A nanobody against a Chthoniobacter response regulator receiver protein

Let us begin with an arginine, a long, positively charged side chain on a helix it shares with leucine, isoleucine and valine. It belongs to our target, a response regulator receiver protein from Chthoniobacter. Every complex here was modelled, and every binding outcome was predicted from those models rather than measured.

The target sequence was: MATSKILVVDDDPKLSRLVATILNRVGGYDVLEENRPFAALATARQFRPDLILLDVDMPGKDGGAISRELGDDALLSRVPVIFVTSLISKSEAGVHHGVRYLAKPVDPHLLLDTVRSLCPRFKPEPQLA

The starting nanobody was: QVQLVESGGGLVQPGGSLRLSCVDSRSGFIVYMSNWYRQAPGKERELVAALILDEKTEYADSVKGRFTISRDNAKNTVYLQMRDLKPEDTAVYYCNLDYWDPSVDSPWGQGTQVTVSS

Backbone model:
Amino acid sequence: MATSKILVVDDDPKLSRLVATILNRVGGYDVLEENRPFAALATARQFRPDLILLDVDMPGKDGGAISRELGDDALLSRVPVIFVTSLISKSEAGVHHGVRYLAKPVDPHLLLDTVRSLCPRFKPEPQLA
Amino acid sequence: QVQLVESGGGLVQPGGSLRLSCVDSRSGFIVYMSNWYRQAPGKERELVAALILDEKTEYADSVKGRFTISRDNAKNTVYLQMRDLKPEDTAVYYCNLDYWDPSVDSPWGQGTQVTVSS
């Protein structure tokens, strides 16, 4: 069994560290932070995450554009993505029109619950072909 | 002003029990970590117990199986239940909270003295 991997894409290193700490320490996931929005796709290809948390409020690169790039990628298109945004209230967070959202400021209990619903803590190791 | 008030310390014989309380006078903030530290004379302050998001507990090796951290969210109070106390547990005990919002400060309180002697 291998630990499931989560990529956190957020240009705010304080927020990404806080989120990564909770997901690792309480959730038991293997978590990588990416604070450079332009590197998100390359980092995701190398890390091979089982889930991506994507901040859509990042300056200089549209989170929607990053999401589109991930969805078009042959390796990453099936990886669930949760959008993190200040553009919705906490009461509006959840699944809206088939898209998964978390509102800023991120509630750590809701964060854990949402991630756990999409991503098991452990996954089967790949078998050799 | 001091925002955290520790209480419940005292003088106890070896093998005794005490329950420490830490009342947080602030409201409206999410507490991500609740911690108990202790500092014996001439030693550095050490982490004794931590409770993370009401789910995960962590303890120093020296107190595992004897101490239990808990939190009552309705009372904004963190507890440390100490059992089978030993002379080496003698220290001033401090609680400290890590809030989810990193801009919220968590200053130290005055602590509560625990003295274990025969």

Numbering is sequential along each chain, with no antibody scheme. Our arginine is R25. Mutated positions always belong to the binder, and the residues they touched to the target.

The first variant was I30G/W100N. In CDR1, I30 had rested on P108; in CDR3, W100 had touched L18, I22, V106 and P108 and hydrogen-bonded to the V106 backbone. This binder was predicted to outperform the start and became the running best. G30 made no lasting contact and N100 kept only P108. The pose shifted: binder Y32 gained T21, L53 gained V26 and P102 gained K14, while E55 lost its V26 packing and R116 salt bridge. Shedding bulk may have let the loops settle better.

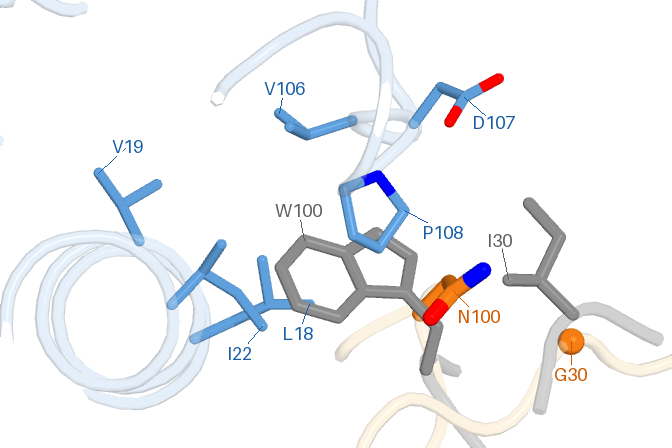
I30G/W100N near target L18, I22, V106 and P108, with old side chains gray, new ones orange and target residues blue. Only one of the repeated predictions is pictured each time, with dashes for its possible hydrogen bonds; a bond that most other predictions lack is treated as absent in the text.

Next came Y32N/P102F. Y32, in CDR1, had lain against L18, T21 and I22; P102, in CDR3, had touched K14 and L15, with a backbone hydrogen bond to K14. The pair seemed to leave predicted affinity far lower. No reliable pose emerged, so lost aromatic packing at 32 and crowding at 102 were only guesses.

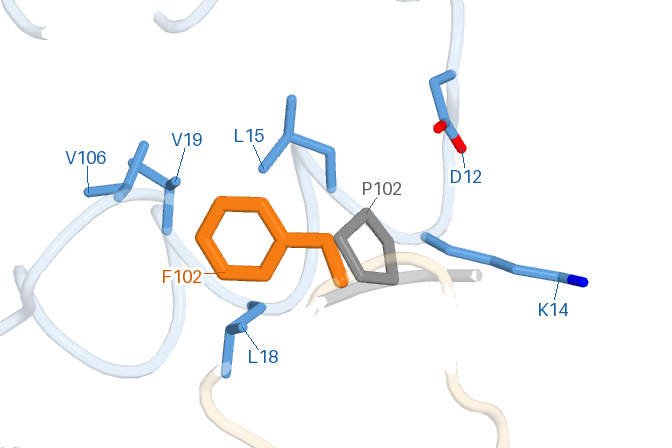
P102F beside target K14, L15 and L18.

Y32F/L53Y removed that tyrosine's hydroxyl and enlarged CDR2's L53, which had nestled among I22, V26, P108 and H109. Following these mutations, the binder was expected to bind far more weakly. It could not be placed with confidence; perhaps the leucine's niche was too tight for a ring.

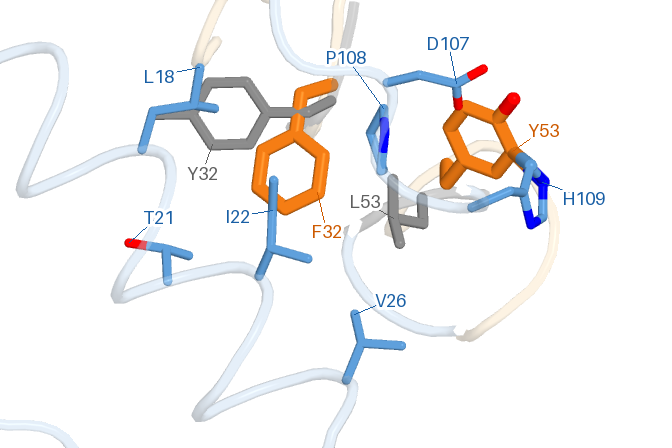
Y32F/L53Y among target L18, I22, V26 and H109.

L53H/E58N changed the same leucine along with CDR2's E58, which had formed a salt bridge with R25. For this pair, modelled binding was much looser. The pose was uncertain, but giving up both hydrophobic packing and a charge pair was a plausible cause.

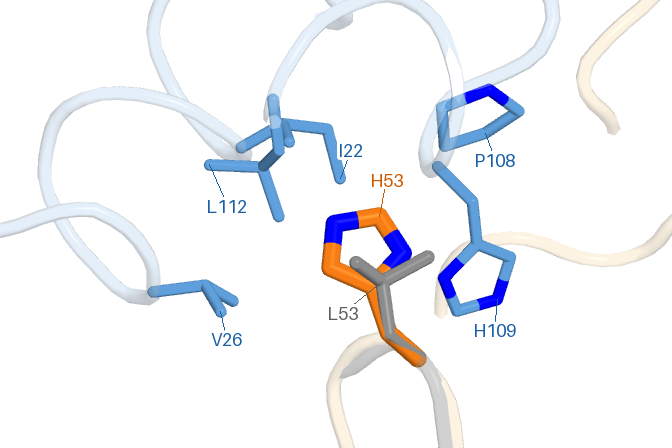
L53H laid onto the earlier pose, near target I22, V26, P108 and H109.

Y99V/V104A trimmed two CDR3 residues that had only grazed L18 and K14, respectively. The mutations severely compromised predicted affinity and left no dependable pose. Such faint contacts did not explain the loss.

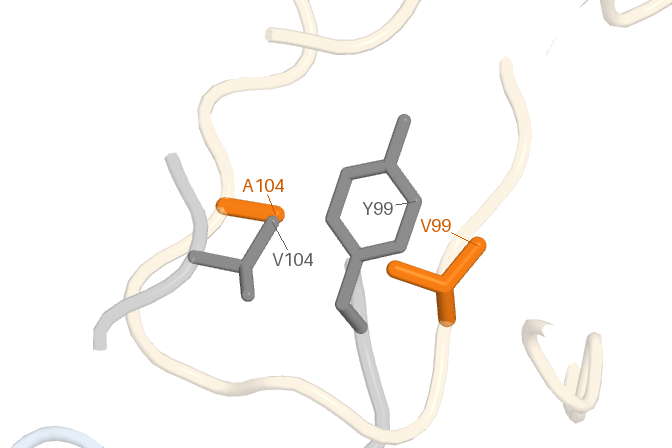
Y99V/V104A, with no target residue close enough to draw.

In Y99N/P102D, the tyrosine near L18 and the proline on K14 and L15 both became polar. This variant was computed to underperform the running best. N99 brushed K14 and L18, and D102 kept its K14 contacts but lost L15. Binder N100 traded P108 for a hydrogen bond to the V106 backbone, and binder D105 lost its salt bridge with K14. An acid beside that lysine apparently could not replace nonpolar packing.

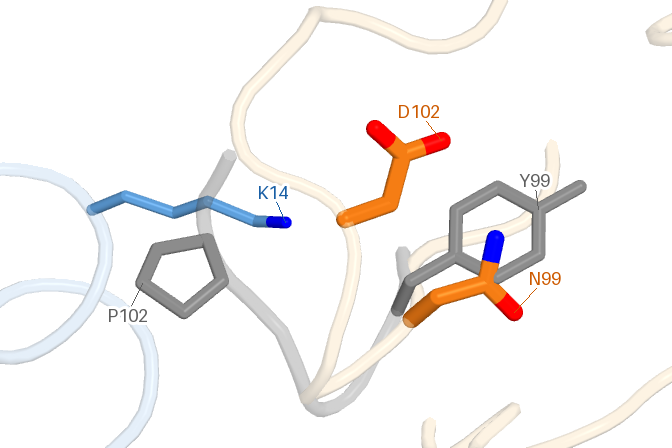
Y99N/P102D near target K14, with the old binder laid onto the new pose.

N100F/P102Y put rings where asparagine had met P108 and proline had met K14 and L15. Predicted affinity appeared to end up far lower. There was no trustworthy pose, though two aromatics may have overfilled this stretch of CDR3.

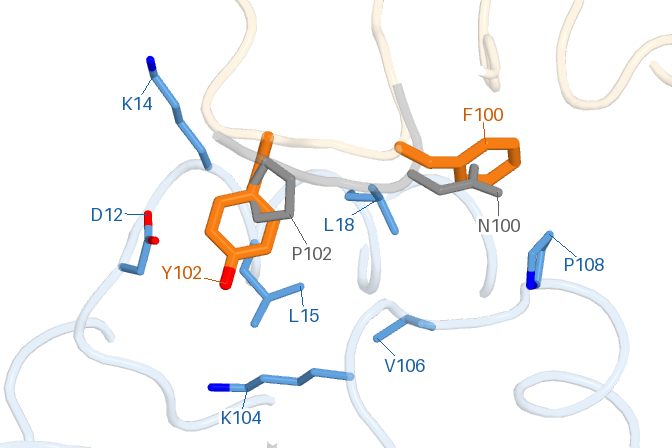
N100F/P102Y near target K14, L15, L18 and P108.

E55D/N100W shortened a CDR2 glutamate that had skimmed V26 and H109, and restored tryptophan where asparagine had touched P108. After this change, the binder was predicted to bind much more weakly, with no clear placement. The shifted pose may no longer have suited tryptophan.

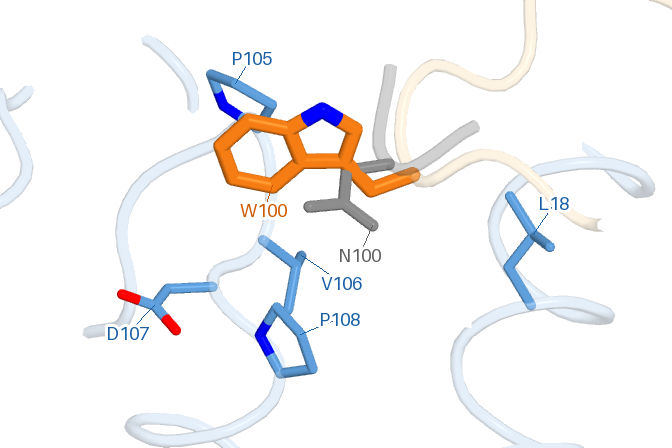
N100W near target L18, V106 and P108.

S34M/P102V paired a CDR1 serine that had no persistent contact with the proline on K14 and L15. Here modelled binding was tighter, and the variant became the running best. V102 gave up the backbone hydrogen bond but reached L18 as well as K14 and L15. A compact, branched side chain probably suited those leucines. M34 made no steady contact either, although it could have helped indirectly.

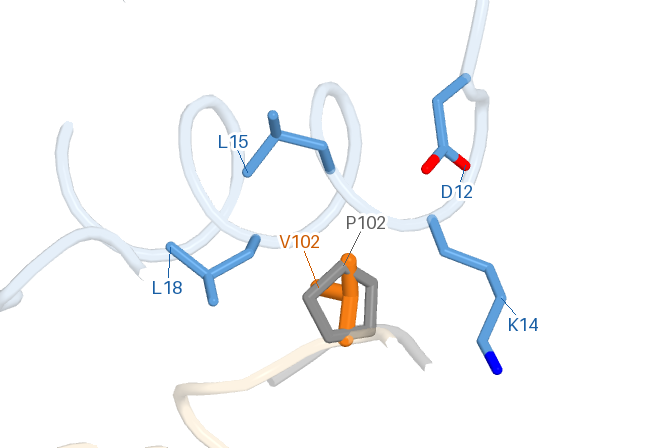
P102V beside target K14, L15 and L18.

G30I/V102P restored two starting residues, replacing a glycine without stable contacts and the valine on K14, L15 and L18. The mutations sharply reduced predicted affinity. I30 touched D107 and P108, and binder N100 hydrogen-bonded to the V106 backbone, but P102 missed L18. Binder I52 also lost T21, and binder D98 its salt bridge with R17. The new contacts seemingly came at the expense of those along the helix.

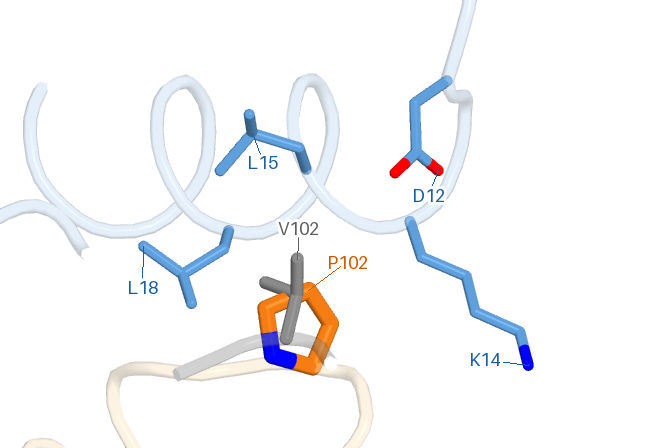
V102P beside target K14, L15 and L18.

N100M/V102Y enlarged the asparagine on P108 and that same valine. In the prediction, this binder fell far short of the running best. It had no convincing pose, and excess bulk in CDR3 was again a reasonable suspicion.

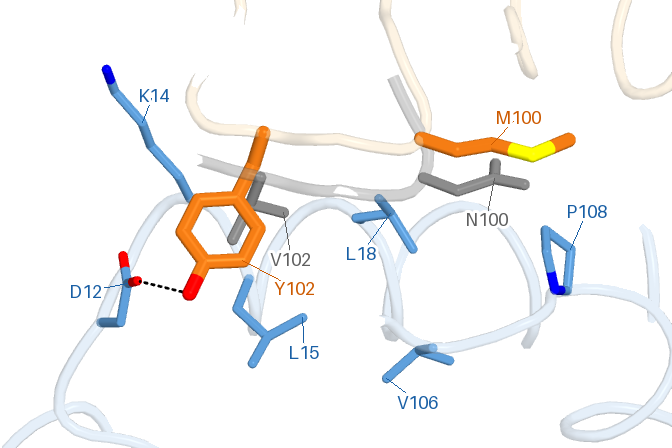
N100M/V102Y near target K14, L15, L18 and P108.

E58Q/N100L neutralized the partner of R25 and made the residue on P108 hydrophobic. It seemed to leave computed affinity much lower. Q58 held R25 by a hydrogen bond instead of a salt bridge, L100 still touched P108, and binder V102 lost L18. Either the missing charge or the disturbed CDR3 packing could have been responsible.

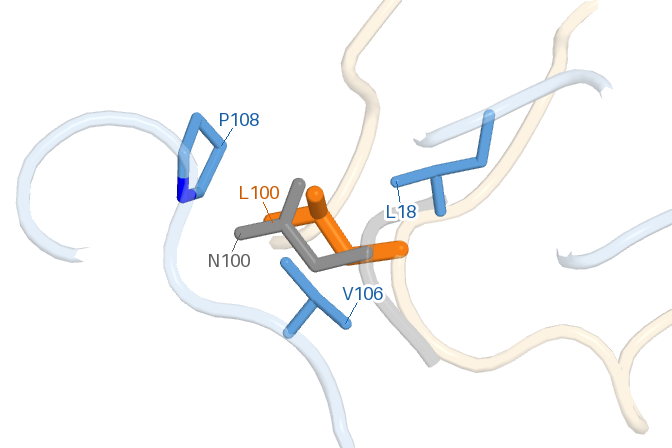
N100L near target L18, V106 and P108.

F29L/E58D altered a CDR1 phenylalanine with no regular contact and shortened the acid paired with R25. Following these mutations, the binder was expected to bind more strongly, and it became the running best. D58 kept the salt bridge, binder K56 now leaned on R25, and L29 stayed out of steady contact. The shorter acid may have drawn CDR2 closer, but neither mutation was tested alone.

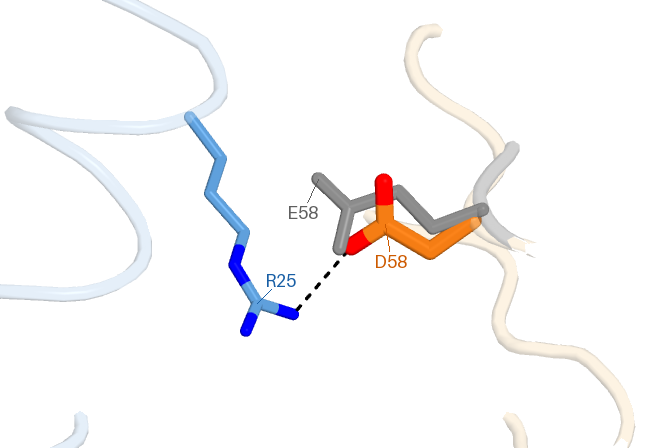
E58D beside target R25.

M33D/V102I changed a CDR1 methionine that had lightly touched R17 and T21, and the valine on K14, L15 and L18. For this variant, predicted binding was far looser, with no reliable pose. A charge at 33 may have been poorly accommodated, or even isoleucine may have been too large at 102.

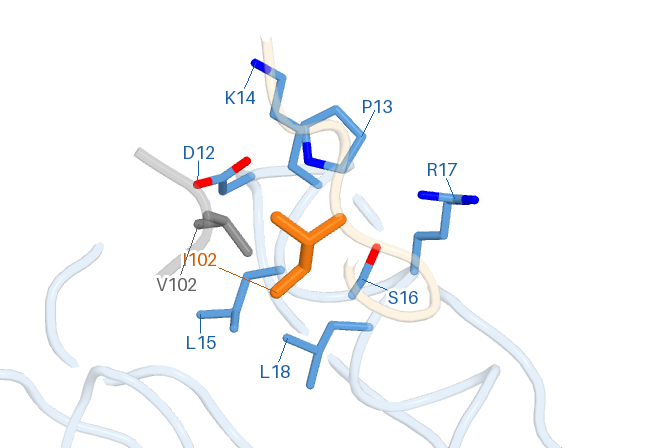
V102I laid onto the earlier pose, near target K14, L15 and L18.

M33H/I52P replaced that methionine and CDR2's I52, which had covered T21, R25 and V26. The mutations badly compromised modelled affinity, and the placement was uncertain. Proline, which restricts the backbone and lacks an amide hydrogen, may have distorted CDR2.

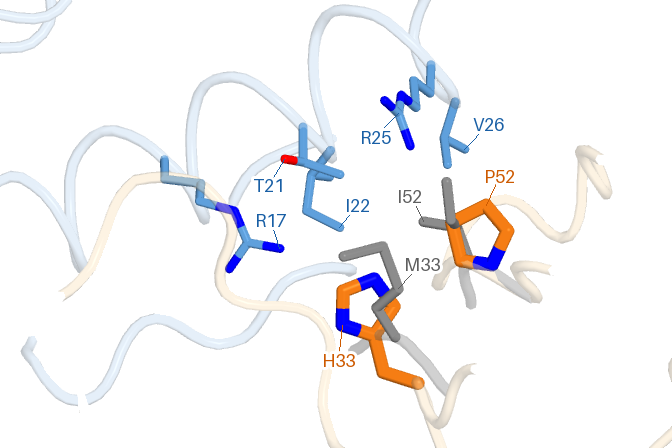
M33H/I52P laid onto the earlier pose, near target R17, T21, R25 and V26.

E55I/N100W exchanged the glutamate at the edge of V26 and H109 and the asparagine on P108. This binder was predicted to underperform the running best. I55 settled on V26 and W100 spread over D107, P108 and H109, but binder L53 lost V26. The added hydrophobic groups may have displaced packing that was already useful.

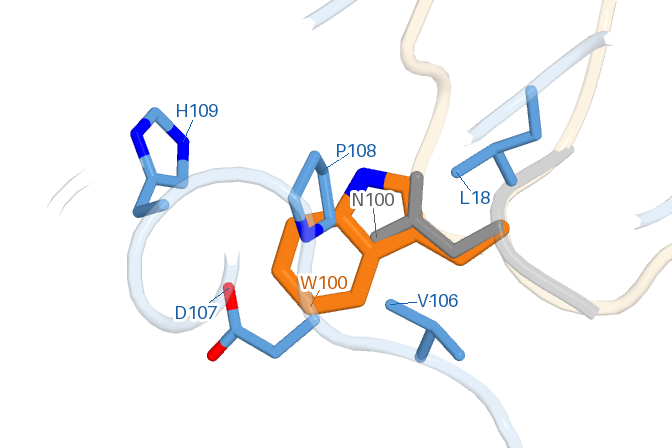
N100W near target D107, P108 and H109.

Y32E/L53I replaced the tyrosine on L18, T21 and I22, by now also hydrogen-bonded to R17, and the leucine among I22, V26, P108 and H109. Computed affinity appeared far lower, and no credible pose emerged. A carboxylate probably suited that largely nonpolar surface poorly, and isoleucine's different branching may have added to the cost.

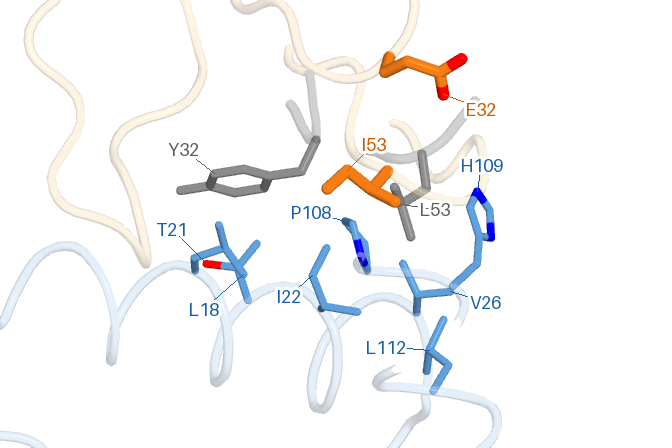
Y32E/L53I laid onto the earlier pose, near target L18, I22, V26 and P108.

The best design overall therefore carried F29L/I30G/S34M/E58D/W100N/P102V. It was predicted to bind far better than the start, with moderate confidence in its modelled interface.

Its sequence was: QVQLVESGGGLVQPGGSLRLSCVDSRSGLGVYMMNWYRQAPGKERELVAALILDEKTDYADSVKGRFTISRDNAKNTVYLQMRDLKPEDTAVYYCNLDYNDVSVDSPWGQGTQVTVSS

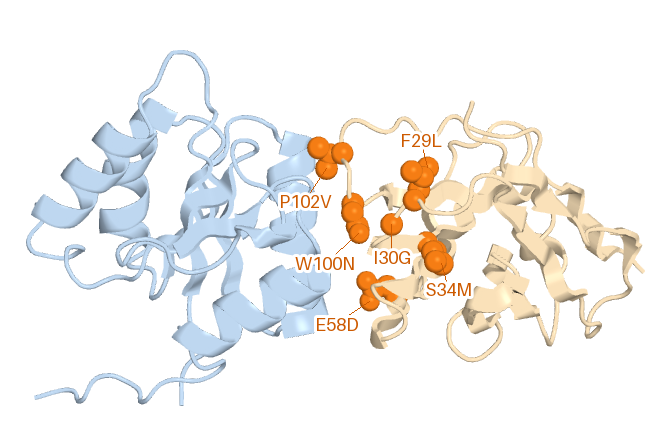
The whole final complex, with the target pale blue, the binder pale orange and side chains that differ from the start as orange spheres.

So what did this target want from a binder? The predictions favored a hydrophobic center, with binder Y32, I52 and L53 covering target L18, T21, I22 and V26, and L53 extending to P108 and H109. Around it they favored acids facing the arginines: binder D58 for R25 and D98 for R17. They also favored modest side chains, with glycine at binder position 30, asparagine at 100 against P108, and valine at 102 against K14, L15 and L18.

They disfavored variants with large hydrophobic residues at 100, aromatics or an acid at 102, a neutral residue at 58, or the replacements tried at 32, 52 and 53. Variants altering the lightly touching positions 33, 55, 99 and 104 also fared worse. Because the mutations always came in pairs, each preference at a single position remained an inference.